# Design review: a minibinder for Ferrovum cyclic di-GMP phosphodiesterase Gmr

Target sequence: MKVPPQRTGHRLISHDGGDMTHGNPTDKNPQTNKSSSPMIHAEKVLDHVLDHLFDSVIMASTDGLITSFNRAATLTFGYTRAEALGQNVTLLMPEPHCTHHDQHIRHFLDWGGIIPSSQNRELVGKRKNGEVFPITLVLTSVEQSPGDWIFIAIVRDLTQVDAALQNLRFTAYSDPLTGLPNRLLLMDRLSQAIRSLNRESPGIALLFVDLDHFKPINDNFGHHVGDLVLRETATRLQSCVRESDTIARLGGDEFIVLLMGVENPLSALGIGEKIRETLNDPFILESVSPLTLSASIGMTFCQTHAIDAENLIRQADFAMYRAKAQGRNTVVSYTTAQDLR

Starting binder sequence: SFEEEQREILRELGLDYDELLAAENPEEVARRIRRAFGITEEETQESLPSVRHGGLKFVLIPVETDDGREFVIVVVVSANGRIIMVLAVEID

This is the structural model for those sequences.
């Protein structure tokens, strides 16, 4: 509550001419002797200021030798200031292919760009322990006189940001119960696969898988048991397909399988039948007797750009509905006239 | 990014990065900062601290916000007097 004098805006903290050598004003400075060089005080003040930055600040000479290395740089790269000063800036980069001495400046310019630039660039750095890690770099270069260059690099370590971004992508694109792709990721992959189709390549197939009589499992045994069934279903589906194929859970007891590189519809039907048979095997779950289930599976095959992802899913869904109408526990291929209605 | 953050910090202080970078000399930067902070002519009698390092001149302009946050605006000047970089650094 005891607020100092009234101010209407920000306040400039200024002092007499020279350098910013005054530390805390309350500190009793023993200025009884003037043997301290202004350069020594000035460098300590600059170091103190630069050490407040979270980003690494690295300065280098024409020869690429490090002349300034702030506290953030020591933490980021793992070298002490004493270890880094006087070393070539290539110490902080992945191994260059050429190690001849006249390449030192070139590597520094390549790391940050060839011409003086303040643009952010997404590059990599190398720590003392050898770890290569993602960075952004702002590089300023100045030719003070012909052939006399000064470089200032501001480096941000993206390791934690990159990990957080990957986690956000997992949350946005994955089903939390099974870890399978969700609808959003499936749609992206399916659209990409359709755009990549041509007359000379194999087609793709889409299988819509719906567990028969899944609601009674939840009703009779509780959602925990239903969740175990869904996780086991995901595992079994994964065992039936290749790493290039995609399995997604849309929610509830509905799964979609995107098969890549399908030579003909009969091979996709074969995979659909393998899935159906595998899901017929008893579910061995903790704390309950084995459960027996089946699945109704609809399939469609695509070898053309003429249909979009949503329509292809609708075709497989219609075929799956027909599988249910035919008595469940079966695989049905889409046909155009009847399945559209 | 670092550049977007620096621009935002300067904007929060009532300053524009591009205007500061375009100034002819560090004294003009100081005048623009004083104007943004409402400093009178009486408060402008003092010279700005500077440090030479690696052939560059670092002009250090300490400022304080209304809520008591302290910053140092670092103006990096080449040997021929051009401003090549401006940084805003928050101090404890």
């Amino acid at each position: 509550m005891k607020v100092p004098p009234q101010r209407t805006g920000h306040r400039l903290i200024s002092h007499d001419g020279g350098d910013m050598t005054h530390g805390n004003p309350t500190d009793k400075n023993p200025q009884t002797n003037k043997s301290s060089s202004p350069m020594i005080h000035a460098e300590k003040v600059l170091d103190h200021v630069l050490d407040h930055l979270f980003d690494s600040v690295i300065m280098a000479s024409t020869d690429g030798l490090i002349t300034s290395f702030n506290r953030a740089a020591t933490l980021t790269f793992g070298y002490t200031r004493a270890e880094a000063l006087g070393q070539n800036v290539t110490l902080l980069m992945p191994e260059p292919h050429c190690t001849h001495h006249d390449q030192h400046i070139r590597h520094f310019l390549d790391w940050g760009g060839i011409i003086p630039s303040s643009q952010n660039r997404e590059l990599v750095g190398k720590r003392k322990n050898g770890e290569v890690f993602p960075i952004t770099l702002v590089l300023t270069s100045v030719e003070q006189s012909p052939g006399d260059w000064i470089f200032i690099a501001i480096v941000r370590d993206l390791t934690q940001v990159d990990a957080a971004l990957q986690n956000l992508r997992f949350t946005a694109y994955s089903d939390p119960l099974t870890g399978l792709p969700n609808r959003l990721l499936l749609m992206d992959r399916l659209s990409q696969a359709i755009r990549s189709l041509n007359r000379e390549s194999p087609g793709i197939a889409l299988l819509f898988v719906d567990l028969d009589h899944f609601k009674p499992i939840n009703d009779n045994f509780g959602h925990h048991v239903g969740d175990l069934v869904l996780r086991e279903t995901a595992t079994r589906l994964q065992s039936c397909v290749r790493e290039s194929d995609t399995i997604a859970r849309l929610g509830g007891d509905e799964f979609i399988v995107l098969l890549m590189g399908v030579e003909n519809p009969l091979s996709a039907l074969g995979i659909g039948e393998k899935i159906r048979e595998t899901l017929n095997d008893p579910f061995i779950l903790e704390s309950v007797s084995p459960l027996t289930l089946s699945a109704s599976i609809g399939m469609t095959f695509c070898q053309t750009h003429a249909i979009d992802a949503e329509n292809l899913i609708r075709q497989a869904d219609f075929a799956m509905y027909r599988a249910k109408a035919q008595g469940r526990n079966t695989v049905v291929s889409y046909t155009t006239a009847q399945d559209l209605r | 990014s670092f550049e977007e953050e620096q621009r935002e910090i300067l904007r929060e202080l009532g300053l524009d990065y591009d205007e500061l970078l375009a100034a002819e000399n560090p004294e003009e930067v100081a005048r623009r900062i004083r104007r943004a902070f409402g400093i009178t002519e009486e408060e402008t009698q003092e010279s700005l601290p500077s440090v030479r390092h690696g052939g560059l001149k670092f002009v250090l302009i300490p400022v304080e916000t209304d809520d008591g946050r302290e910053f140092v605006i670092v103006v990096v000047v080449s040997a021929n007097g051009r401003i090549i970089m401006v940084l805003a650094v928050e101090i404890d």

All structures and binding effects described here are computed, not measured.

## The binder's sheet and a connecting loop

V72F, in the binder's third strand, is predicted to disfavor binding to the target. V72 rests against the target's helical V49, whereas the phenylalanine candidate cannot be placed reliably. The likely reading is that a space suited to valine does not take an aromatic ring, and the starting design remains the current lead.

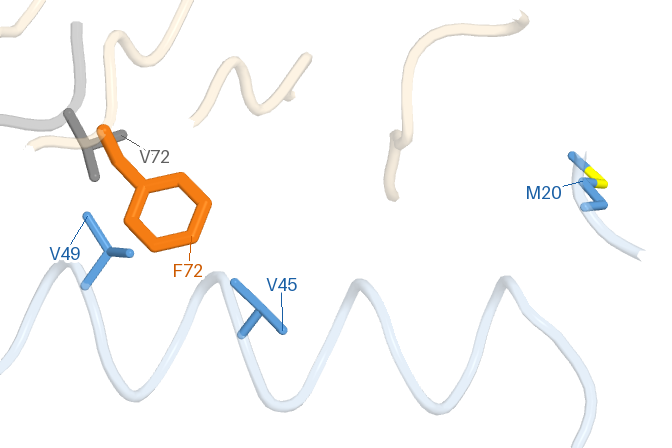
V72F is shown with the old side chain in gray, the new one in orange, and target residues M20, V45 and V49 in blue. Throughout, dashed lines are the polar contacts of just the one model drawn; a bond that most other predictions lack is treated as absent in the text.

With the loop mutation D66K, the binder outperforms the current lead in the prediction. D66 lies against target G9 and makes a backbone hydrogen bond to target H10, while K66 has no lasting partner. Binder R34, F37 and E46 also lose their respective contacts with target L12, R11 and S14. These losses do not explain the gain, but they suggest that this grip on the target's N-terminal stretch is dispensable. D66K is carried forward.

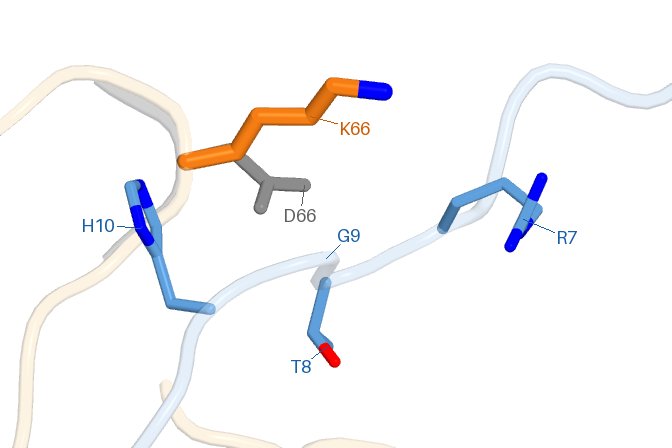
D66K is shown with target residues R7, T8, G9 and H10.

Checked in silico, V51W looks like a major downgrade. V51, in the first strand, nestles against A42, E43 and L46 on a target helix, and with tryptophan no dependable binding arrangement emerges. The large indole probably cannot fit where strand and helix approach so closely. V51 stays.

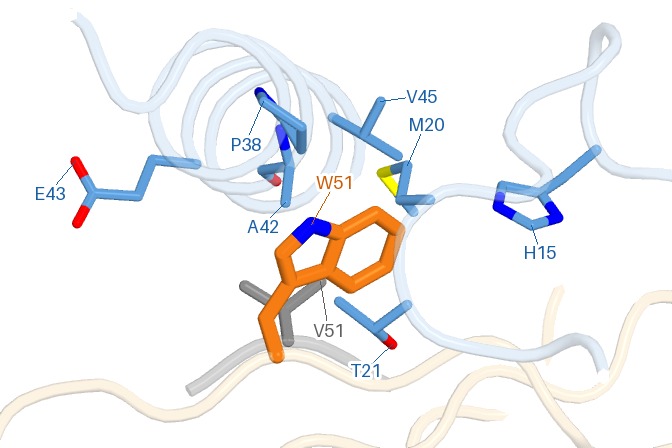
V51W is laid onto the earlier design's pose, with target residues H15, M20, T21, P38, A42, E43 and V45.

## The first helix and the interface rim

Should the binder carry F2Y, its affinity for the target is expected to fall sharply. F2, in the first helix, lies against target D55 and I154. Tyrosine keeps I154 but exchanges D55 for V138, the binder shifts, and binder E3 loses its own contact with target V138. The added hydroxyl seems hard to accommodate in this partly nonpolar site, and F2 is retained.

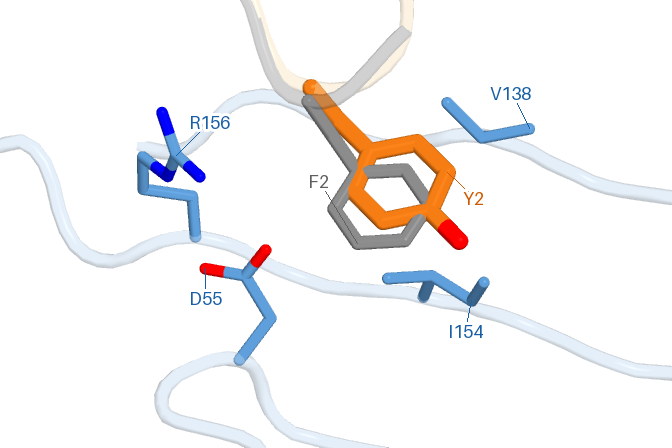
F2Y is shown with target residues D55, V138, I154 and R156, with the old binder laid onto the new pose.

Under I39K/K66E/E90Y, the modelled affinity moves downward. Loop positions 39 and 66 have no persistent target contact before or after, and position 90, in the fourth strand, only grazes target H52 with either side chain. The binder repositions, but the contacts single out no cause. None of the three mutations is kept.

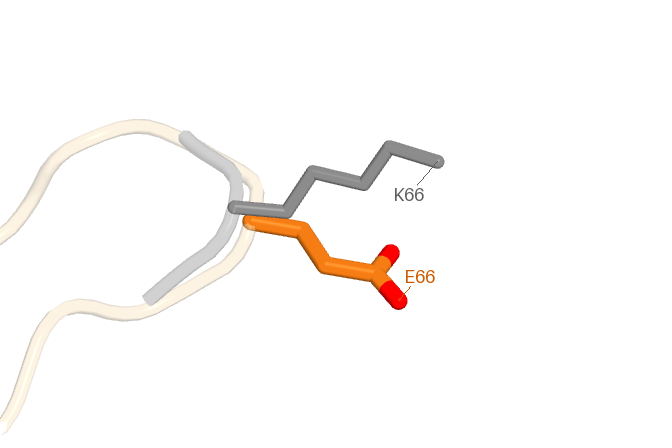
K66E is shown with the old binder laid onto the new pose and no target residue near enough to draw.

D92E, at the binder's C-terminus, disfavors binding in the prediction. Both acidic side chains merely brush target H52, although the binder sits differently afterward. That faint contact does not explain why an extra methylene should hurt. D92 remains.

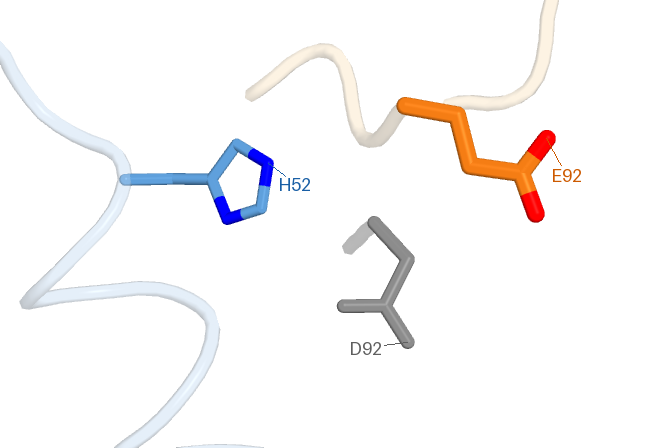
D92E is shown with target residue H52.

The E3D/E64R/K66Y candidate is computed to underperform the current lead by a wide margin. In the first helix, D3 still meets target V138 as E3 does, while strand position 64 and loop position 66 hold no stable contact in either design. The binding pose changes. A shorter side chain at position 3 or the altered charges could be responsible, but the effects cannot be separated, and the set is dropped.

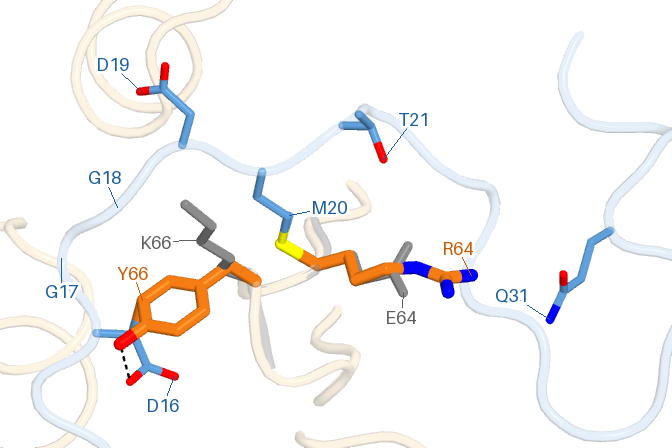
K66Y and E64R are shown with target residues D16, G17, G18, D19, M20, T21 and Q31, with the old binder laid onto the new pose.

## The second strand

In silico, L48F/S50G/F58Q looks like a severe downgrade. In the current lead, loop residues L48 and S50 have no regular target partner, whereas F58 presses against target L46 and M59. The candidate has no reliably modelled position on the target. Replacing an aromatic ring with a polar amide on this hydrophobic patch is the most plausible cause, though the loop mutations may contribute. All three are discarded.

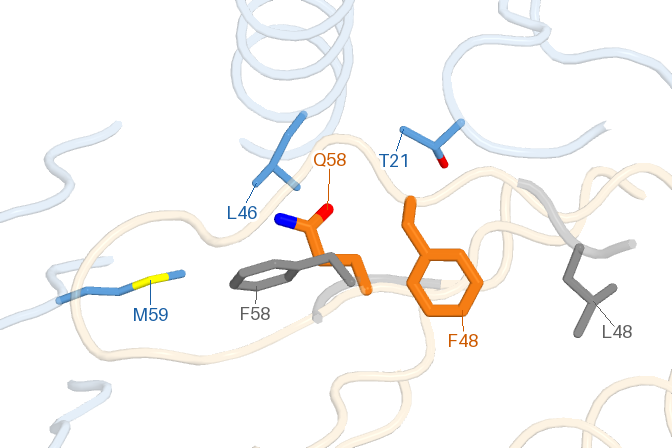
F58Q and L48F are laid onto the earlier design's pose, with target residues T21, L46 and M59.

If the binder carries I33L/L60Q/V63L, its predicted affinity drops steeply. I33, in the third helix, and V63, in the second strand, make no sustained target contact, and L60 just reaches target V45 and L46. The mutated binder cannot be placed with confidence. Glutamine may be too polar beside those residues, or the other mutations may disturb the binder's own packing. The current lead is unchanged.

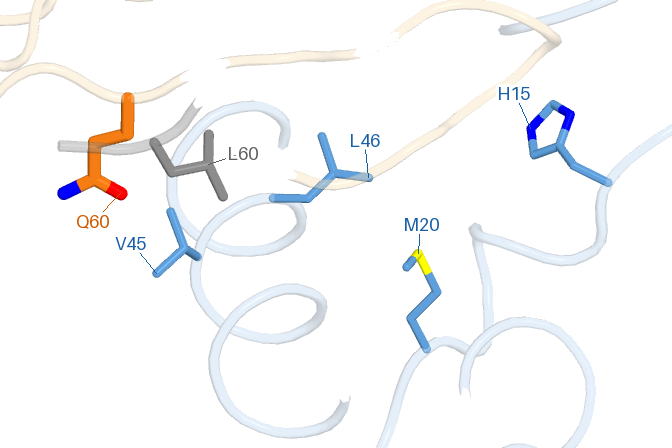
L60Q is shown with target residues H15, M20, V45 and L46.

Under P62K, the computed affinity moves upward. P62 only skims target L12, and K62 finds no consistent partner as the binder settles into a shifted pose, so no new contact accounts for the gain. One possibility is that the second strand benefits from losing proline, which restricts the backbone and lacks an amide hydrogen. P62K joins D66K in the current lead.

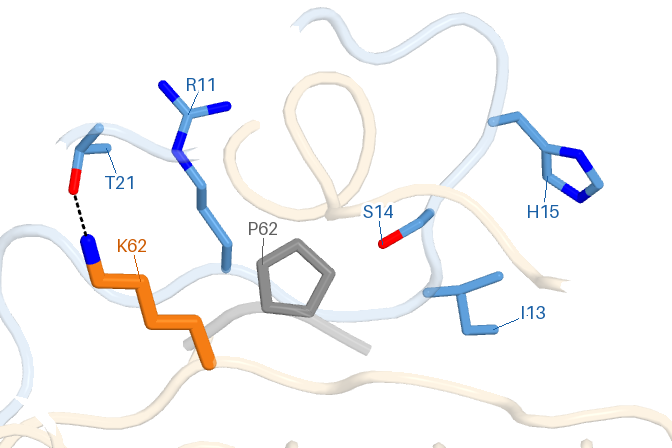
P62K is shown with target residues R11, I13, S14, H15 and T21.

## The flanking strands and their loops

R52K, in the first strand, has a neutral predicted influence on binding. Arginine and lysine each make only glancing contact with target E43, though the pose moves. Keeping a positive charge at a marginal contact plausibly changes little, and the current lead keeps R52.

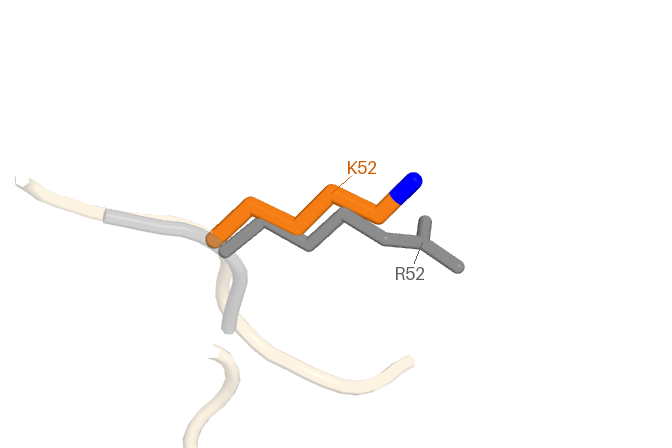
R52K is shown with no target residue close enough to draw.

With V74I, the modelled binder underperforms the current lead. In the third strand, V74 scarcely reaches target V49, while isoleucine rests against it. The binder shifts, and its F2 gains a contact with target V138. More contact is no benefit here, perhaps because the added methyl group nudges the sheet away from a better fit. V74 stays.

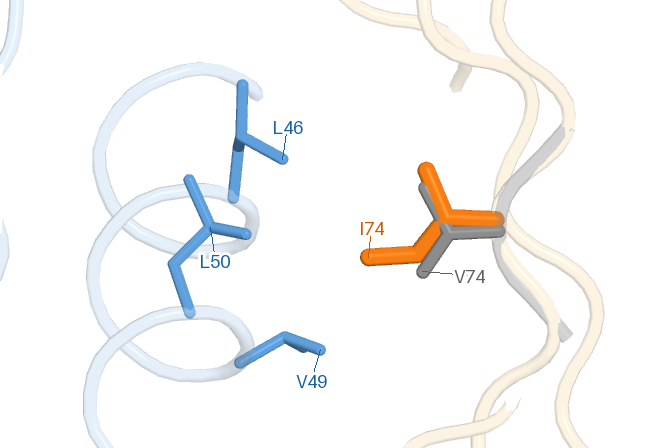
V74I is shown with target residues L46, V49 and L50.

Checked computationally, R52Y/A79N/I84V looks like an upgrade. Y52 lightly meets target M39 as well as E43. In a loop, N79 preserves the backbone hydrogen bond that A79 makes to target Q144 and also lies against that residue. In the fourth strand, V84 maintains the contact I84 has with target V142. The pose adjusts, bringing binder H53 against target M59. The closer fit at Q144 and M59 may explain the gain, but no single mutation can be credited. All three are carried forward.

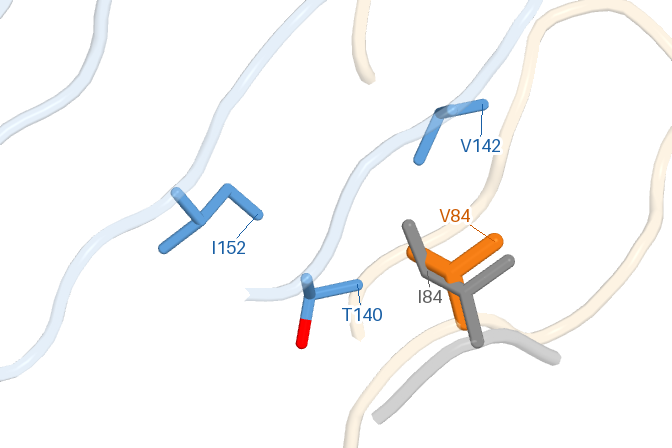
I84V is shown with target residues T140, V142 and I152.

Should the binder carry Y52R/G54A/K66D, its affinity is expected to hold steady. Position 52 still grazes target M39 and E43, and position 66 remains without a steady partner. In the loop after the first strand, G54 brushes target M59 and I150, whereas A54 sits against M59 and T67. As the binder shifts, its H53 trades packing with target M59 and a hydrogen bond to the T67 backbone for packing with L46 and a hydrogen bond to S68.

These exchanges may offset one another. Because aspartate returns to position 66 with no net predicted cost, the result also cautions against treating lysine there as essential. The candidate is not adopted.

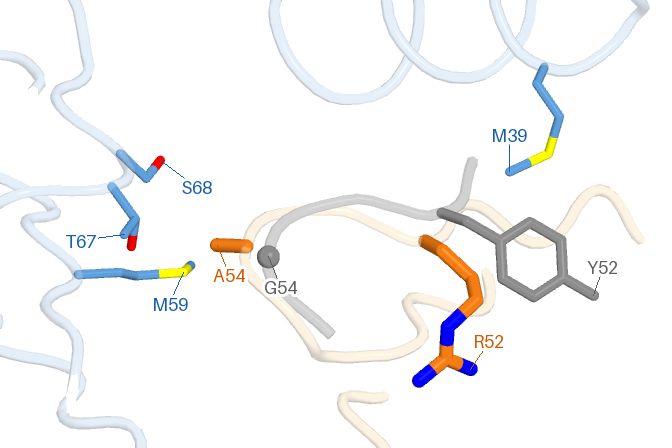
G54A and Y52R are shown with target residues M39, M59, T67 and S68.

Under D92N, the predicted affinity is essentially unmoved. The pose shifts, and the binder's terminal residue loses its faint contact with target H52. Neither that contact nor the side chain's charge appears necessary, which hints that length matters more in D92E, although that mutation is made on an earlier lead. D92 is kept.

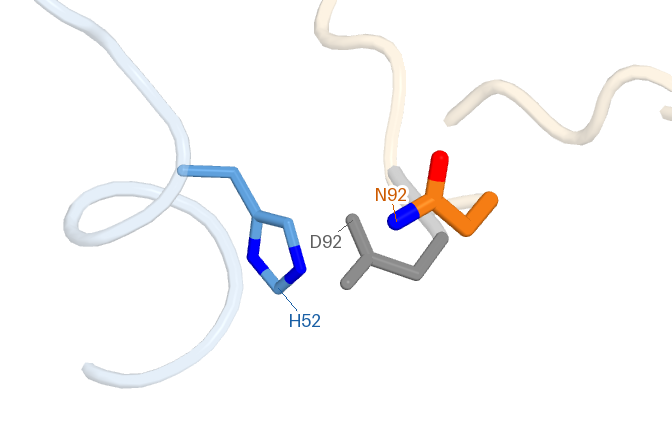
D92N is shown with target residue H52.

## The whole interface

The best design carries R52Y/P62K/D66K/A79N/I84V. It is predicted to bind far better than the starting design, and its interface is modelled with confidence.

Final binder sequence: SFEEEQREILRELGLDYDELLAAENPEEVARRIRRAFGITEEETQESLPSVYHGGLKFVLIKVETKDGREFVIVVVVSNNGRIVMVLAVEID

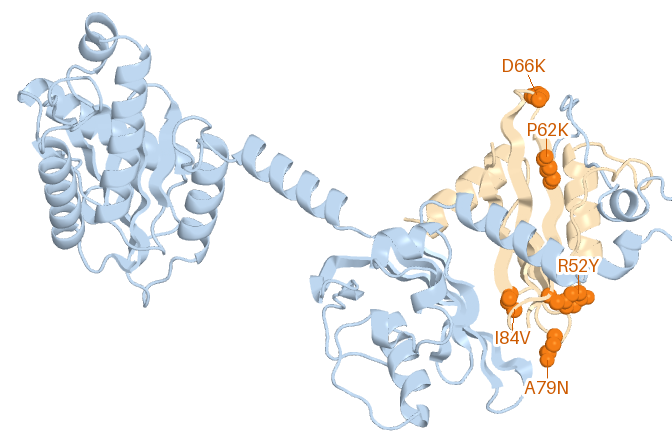
The final complex is shown with the target in pale blue, the binder in pale orange, and side chains that differ from the start as orange spheres.

The predictions favor a closely fitted hydrophobic sheet against the target's helical face. Binder V51 meets target A42, E43 and L46, binder F58 and L60 cover target L46, and binder V72 and V89 cover target V49. F58 also reaches target M59. Compact valines are preferred at 51, 72 and 74, where each larger replacement lowers predicted binding. Positions 58 and 60 seem best kept nonpolar, although that evidence comes from combined mutations.

On the target's strands, the favored design places binder F2 against target I154, with phenylalanine strongly preferred to tyrosine. Binder L56, V84 and M85 cover the nonpolar patch of target V142, I150 and I152. Polar contacts border this packing: binder H53 hydrogen-bonds to target E43 and the T67 backbone, binder G55 and N79 make backbone hydrogen bonds to target Q144, and binder E5 forms a salt bridge with target R156. Their individual contributions are untested.

At the periphery, the predictions favor lysine over proline at binder position 62, tolerate several side chains at 52, and show little need to hold the target's N-terminal stretch. They argue against extra bulk at the sheet's valines, polar substitutions on its hydrophobic face, a hydroxyl on F2, and a longer acidic side chain at 92.